How does a small protein grip a surface crowded with arginine and lysine? These long, flexible side chains offer positive charge at their tips and greasy carbon along their stems, and pairing with them means competing with water. That is the problem posed by this site on the protein component of ribonuclease P from Hyphomicrobiales.

The target sequence is MREPRATTVGRLTKRSDFVAAASGRRFHTERMTVQGLLRDDRNTSRLPEDGLRIGLTVTKRVGHATERNRIKRRLRSACGMVGLDYADIRADIVVIGRRDILAADYDVLIDDLRRALRVVTKPKTARPEGRPTPSSPPNGERRGHSHAQ

The starting binder, 70 residues forming a leading loop and two helices, is NDDGGDPTDFSVREMLMIQLRPYFRHRRELAASSDRDERAELIIKLRGLAEMIRILTVELPEEIADEAAQ

The predicted pose of the binder on its target:
């Protein structure tokens, strides 16, 4: 058995990346909101960590710095575990933690993230381009309608 | 450790603004769109944004609610 090629999950550290992810899809639980914005293949600079990137945030109202850091530490651990299953997916993920994380069982955080990542990393399902259409204009395009050609 | 330098710690007001900007943009895009697939995606995104905005306004009810009601 070989190690997977993407064995790490990248981090989002720039505020602009957090802002951009707000334009993606979301999944909400009582403990967190997860936003995901798919990146396409345009960025071909091929850095090793071009797969999944995760940023963690906790609003300042949630608590003092110690409490916010504890929330982020728990989220970072859970994201490190769950994110490995998605490490090859080119997506920017923002996890917005809420105070309920302080009292949550770790398994609940894992379940939240598994469900969320499954939702926010799915391709757009309304993309039927893979469905074959008659490729060329059908010969009927020249049907000789009363319109002059 | 270093609390004040973490760029990922937003105030609730900042986080609300981050959600409101795409919320109103997507509403305008939806109003202008006639493409069924585009409209469906916008509705999904708007539903998620609306729920986040609701969550944030509950967390700071008086201060944020007054500003949001403008």
């Amino acid at each position: 058995m070989r190690e997977p090629r993407a064995t790490t999950v990248g981090r989002l550290t720039k505020r602009s990346d957090f802002v951009a992810a707000a334009s993606g899809r979301r999944f909400h639980t009582e403990r967190m909101t997860v936003q995901g914005l798919l990146r396409d293949d345009r960025n071909t600079s091929r850095l090793p960590e071009d797969g999944l990137r995760i940023g963690l945030t906790v609003t300042k109202r949630v608590g003092h710095a110690t409490e916010r850091n504890r929330i982020k530490r728990r989220l970072r651990s859970a994201c490190g575990m769950v994110g490995l299953d998605y490490a090859d997916i080119r997506a920017d993920i923002v996890v917005i933690g809420r105070r309920d994380i302080l009292a949550a069982d770790y398994d609940v955080l894992i379940d939240d993230l598994r469900r969320a990542l499954r939702v926010v990393t799915k391709p757009k399902t309304a993309r039927p381009e893979g469905r074959p259409t008659p490729s060329s204009p059908p010969n009927g395009e020249r049907r000789g309608h009363s319109h002059a050609q | 450790n270093d609390d004040g330098g973490d760029p990922t710690d937003f105030s609730v007001r900042e986080m609300l603004m981050i959600q409101l900007r795409p919320y109103f943009r997507h509403r305008r895009e939806l109003a202008a769109s006639s493409d069924r697939d585009e409209r469906a995606e916008l509705i999904i995104k708007l539903r998620g944004l609306a729920e986040m905005i609701r969550i944030l306004t509950v967390e700071l009810p008086e201060e944020i609610a007054d500003e949001a009601a403008q």

Every structure and binding change here is a computational prediction, not an observation. Each variant is made from the running best, initially the starting design, and compared with it. Mutations always refer to the binder.

What happens with F10E and L49I? Loop residue F10 packs against target R15, F18 and T57 and shares a backbone hydrogen bond with target K60, while L49, in helix 2, rests on target R26. The pair is predicted to weaken binding greatly, and no reliable complex emerges. Glutamate may be a poor substitute for a ring nestled among side chains, though L49I could also contribute.

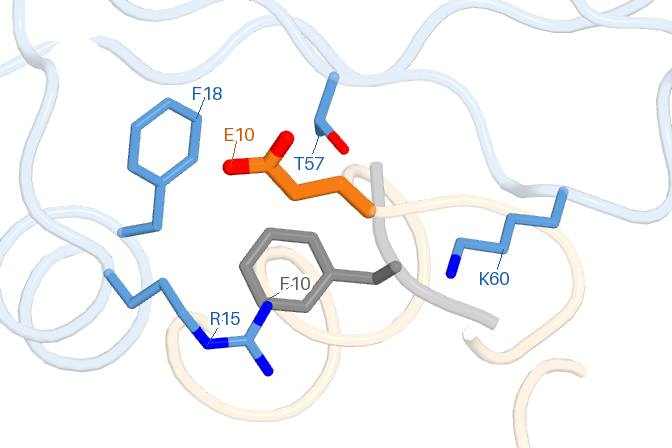
F10E overlaid on the earlier pose near target R15, F18, T57 and K60, with the old side chain gray, the new one orange and the target blue. Here and below, any dashes link polar atoms that lie close in one sampled model; the discussion ignores those that don't recur across predictions.

How do T8K, D9Q and G48D fare? T8 lies against target F18 and hydrogen-bonds through backbone to target T57. D9 packs on target K60 and forms salt bridges with R68 and K72, while G48 grazes target R26 and H28. The variant is far inferior by the score, with no trustworthy placement. Removing an acid and adding a lysine beside a positive patch plausibly hurts.

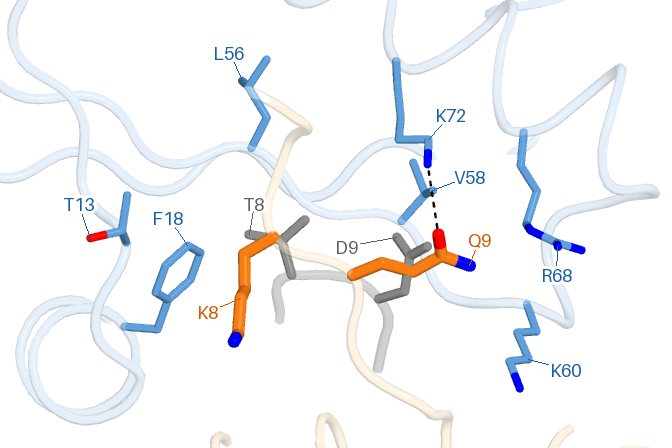
T8K and D9Q with target F18, K60, R68 and K72.

What about D6E, S11E and E41R? Loop residue D6 pairs with target K72, S11 skims target K60, and E41 in helix 2 bridges to target R25 and K124. Together they are predicted to weaken binding. In a different pose, the binder's E6 pairs with target R15, E11 brushes target V19, and R41 finds no lasting partner. Giving up the original salt bridges is a likely cost.

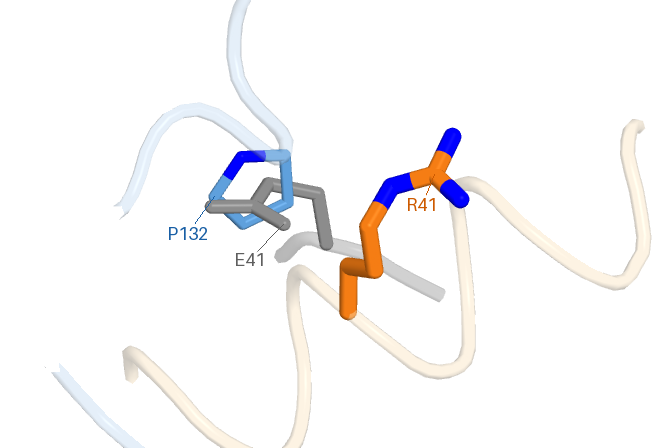
E41R near target P132, with the old binder overlaid on the new pose.

Where do F10Y, S11Q and M52I lead? Alongside the F10 ring and its lightly engaged neighbor, this changes M52, which packs from helix 2 onto target H28, T33 and I96. Predicted binding weakens sharply, and the model cannot dock the binder with confidence. The added hydroxyl or the branched isoleucine might fit badly, but their effects cannot be separated.

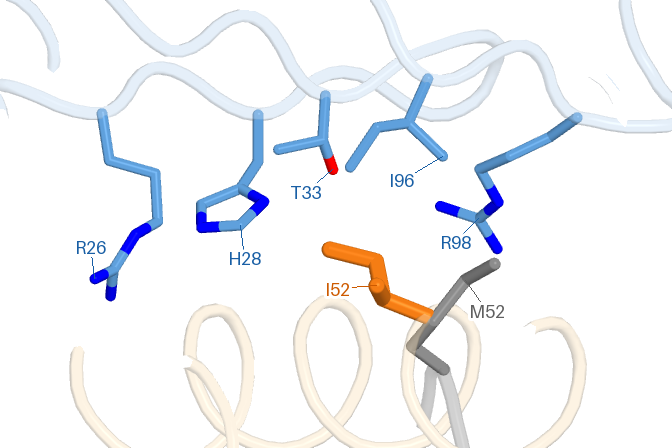
M52I with target H28, T33 and I96.

What comes of D3Q, T8V and E51S? D3 only brushes target R68, T8 sits by target F18 and T57, and E51 leans on target H28. By the score, the result is far inferior. The binder's V8 keeps the backbone bond but loses the packing on target F18, S51 hydrogen-bonds to target H28, and Q3 has no steady partner. The pose shifts, gaining some contacts but parting binder P7 from target R15 and binder M15 from target T59, so a disturbed loop may be responsible.

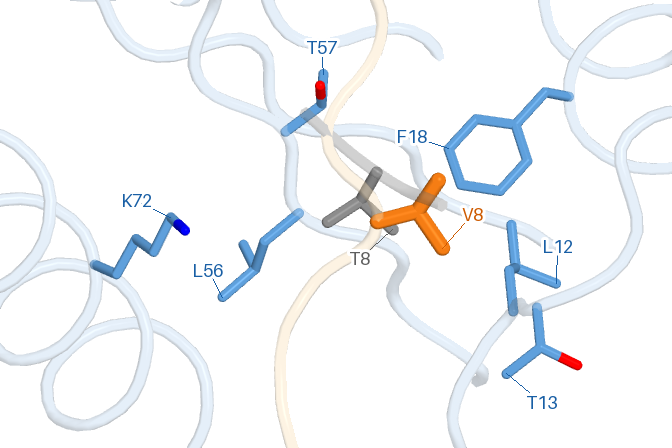
T8V with target F18, T57 and K72.

Do D35S, T57I and D66E matter? None of these binder residues, one between the helices and two in helix 2, has a stable target contact. Predicted binding is essentially unchanged. E66 reaches target R61 for a salt bridge, while S35 and I57 remain unengaged. Contacts elsewhere come and go, perhaps canceling any benefit.

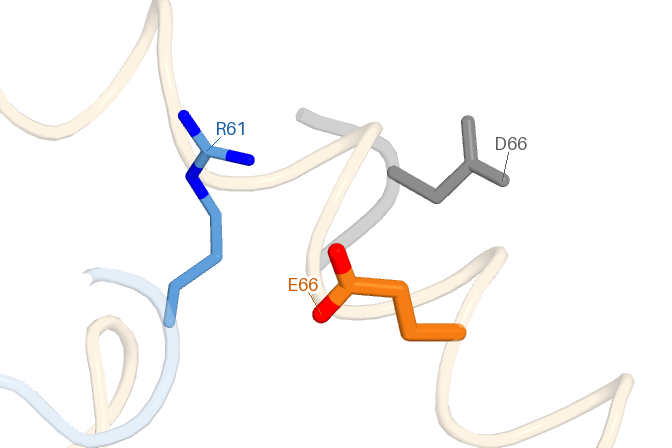
D66E and target R61, with the old binder overlaid on the new pose.

How does the binder respond to F10M, E41A and L60I? F10 packs among target R15, F18 and T57, E41 pairs with target R25 and K124, and L60 holds no steady contact. The combination is predicted to weaken binding severely, leaving no dependable pose. Losing a flat ring and an acid in separate regions may be too much at once.

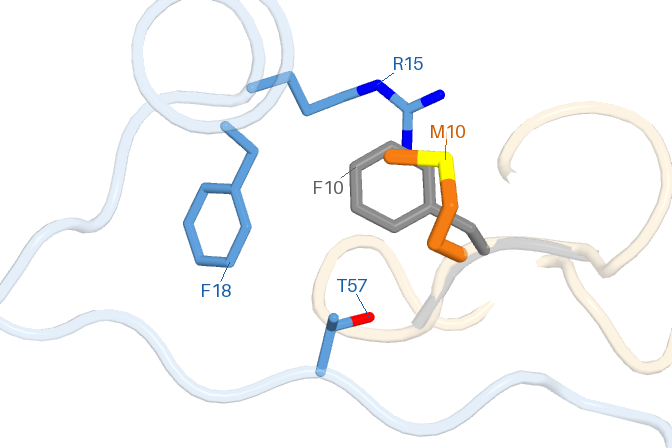
F10M overlaid on the earlier pose near target R15, F18 and T57.

What if H26N accompanies D35S and T57I? H26, in helix 1, just grazes target S23, and the other two have no regular partner. The score is about level. None of the new side chains engages the target, and binder E41 loses its bridge to target R25, suggesting that this link alone is not decisive.

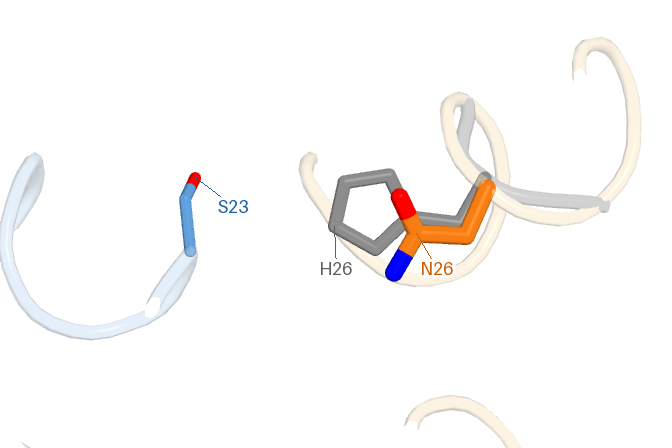
H26N beside target S23.

What do F10Q, P22L and E41Y bring? Besides the loop's ring and the acid facing target R25 and K124, this replaces P22, which rests on target A22 from helix 1. The variant is far inferior by the score and has no credible pose. A polar glutamine may suit the ring's site poorly, although any of the three could be at fault.

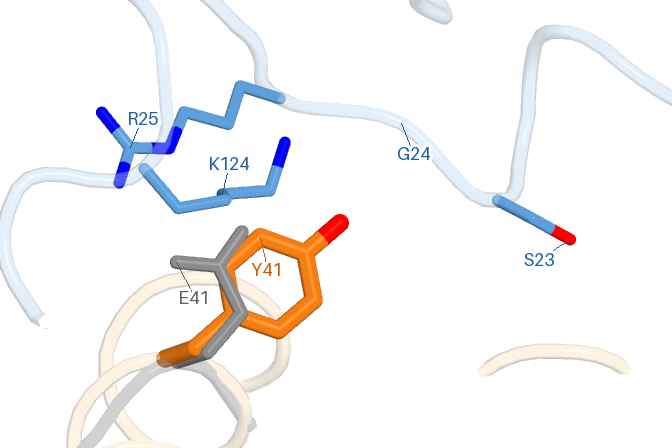
E41Y overlaid on the earlier pose near target R25 and K124.

And E14P with E41L? E14, in helix 1, forms a salt bridge to target R15, as E41 does to target R25 and K124. These mutations are predicted to weaken binding greatly, and the placement becomes uncertain. Both acids vanish, and proline, lacking a backbone amide hydrogen, may also distort the helix.

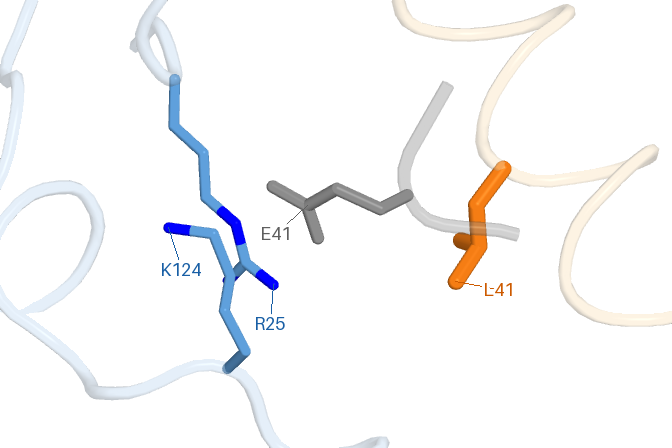
E41L overlaid on the earlier pose near target R25 and K124.

How do the chemically similar swaps D9E, F10L and I18V compare? D9 pairs with target R68 and K72, F10 packs beside target F18, and I18 touches target V19. The trio is inferior by the score. In a shifted pose, the binder's E9 keeps the salt bridges and V18 touches target F18 and V19. L10 makes backbone bonds to target V58 and K60 but loses the ring's packing, hinting that greasiness alone is insufficient here.

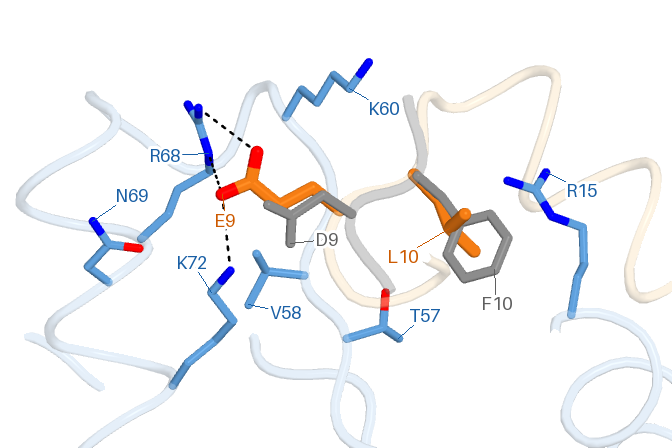
D9E and F10L with target R15, T57, V58, K60, R68 and K72.

What is the effect of H26F and I55F? H26 lies at the edge of contact with target S23, as I55 does with target H28 and R98. Predicted binding hardly moves. The binder's F26 now packs on target S23, while F55 only skims target R98. These peripheral rings probably bury little extra surface.

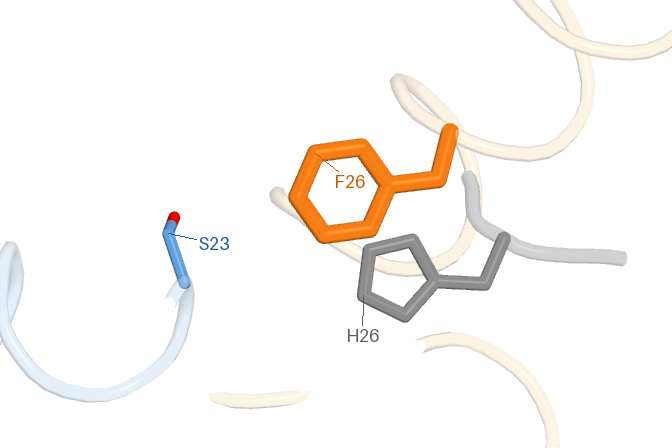
H26F beside target S23.

How about F10W, I55K and L60R? F10 has its place among target R15, F18 and T57, I55 lightly touches target H28 and R98, and L60 is unengaged. The set is predicted to weaken binding substantially. The binder's W10 retains the ring's contacts and R60 packs on target R61, but the pose shifts and K55, resting on target H28, comes close to target R98. Repulsion between positive charges is a plausible cause, as is tryptophan's bulk.

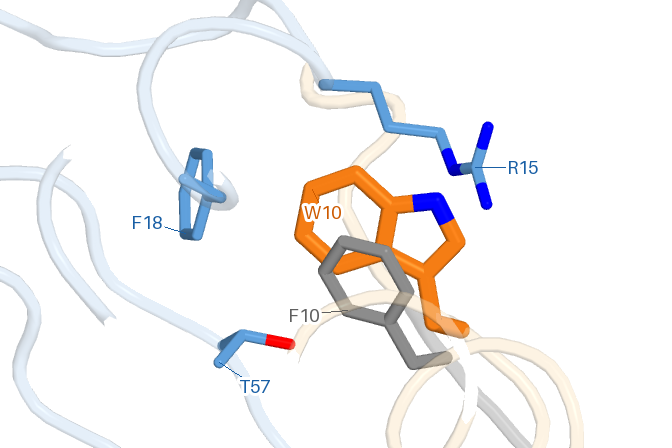
F10W with target R15, F18 and T57.

What follows from combining H26F, E51R and D66E? H26 grazes target S23, E51 packs on target H28, and D66 has no steady partner. This variant is predicted to strengthen binding and becomes the running best, carrying all three forward. The binder's F26 packs on target S23, R51 stays against target H28, and E66 bridges to target R61. H26F and D66E each appeared in a neutral variant, so E51R or the combination may matter, but the contacts do not settle which.

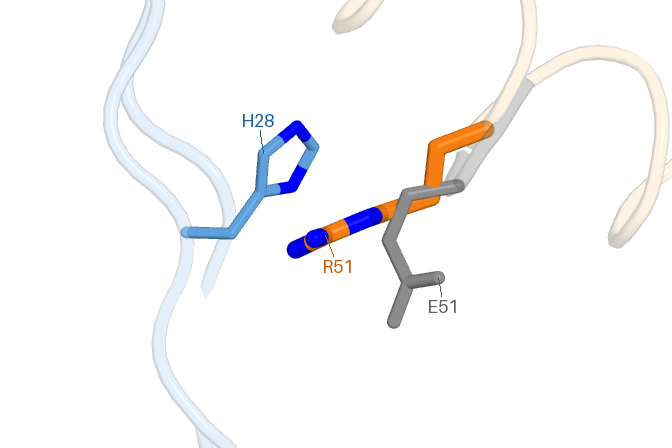
E51R beside target H28.

What do D3V and L49E do to this design? D3 now rests on target A65, and L49 on target R26. The pair is inferior by the score. The binder's E49 keeps its packing and adds a salt bridge to target R26, but V3 loses contact and D9 no longer packs on target K60. The new charge pair may not repay the loop's losses or the cost of drawing glutamate out of water.

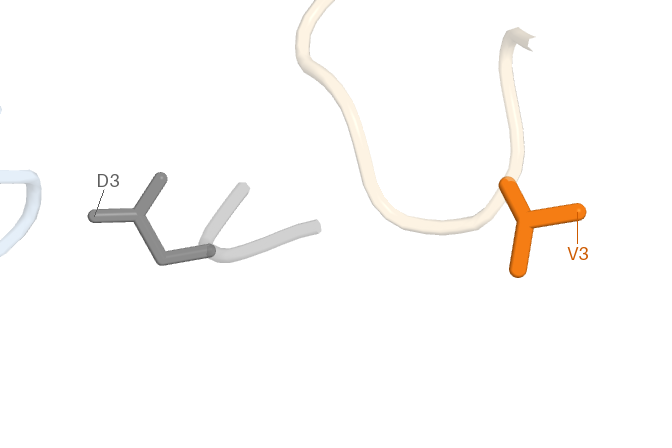
D3V, with the old binder overlaid on the new pose and no target residue near enough to draw.

How do Q19H and M52L perform? Q19, in helix 1, currently hydrogen-bonds to target R26, and M52 packs on target H28 and I96. Together they are predicted to strengthen binding, and both join the running best. The binder's H19 packs on target A22 and hydrogen-bonds to target Q35, while L52 settles on target T33. These less flexible side chains may fit more snugly against the target's strands, though neither is tested alone.

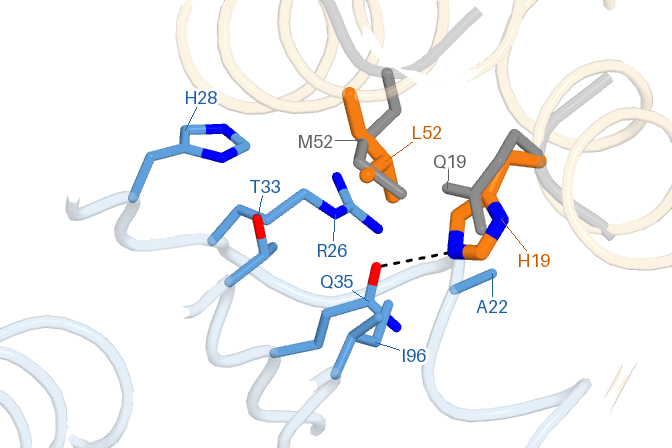
Q19H and M52L with target A22, R26, H28, T33, Q35 and I96.

That variant is the overall best, carrying Q19H, H26F, E51R, M52L and D66E. It is far superior to the start by the score, and its interface is modelled with confidence.

Its sequence is NDDGGDPTDFSVREMLMIHLRPYFRFRRELAASSDRDERAELIIKLRGLARLIRILTVELPEEIAEEAAQ

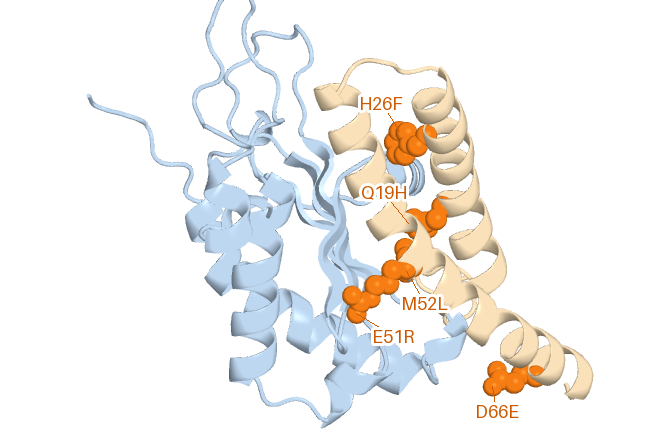
The final complex, with the target pale blue, the binder pale orange and side chains that differ from the start as orange spheres.

For this target, the predictions favor keeping the binder's leading loop intact: acidic D6 and D9 facing target K72 and R68, T8 and F10 against target F18, and backbone bonds to target T57 and K60. Every variant replacing F10 or E41 is inferior, although always with other mutations present.

Along the helices, they favor acids at binder positions 14, 41, 62 and 66, facing target R15, R25 and R61. Nonpolar M15, I18, F26, L49 and L52 supply packing, while H19 combines packing with a hydrogen bond to target Q35, and R51 lies against target H28. The predictions caution against stripping acids from the interface, putting proline at binder position 14, placing positive charge near target R98, and assuming that an extra salt bridge is enough to improve a design.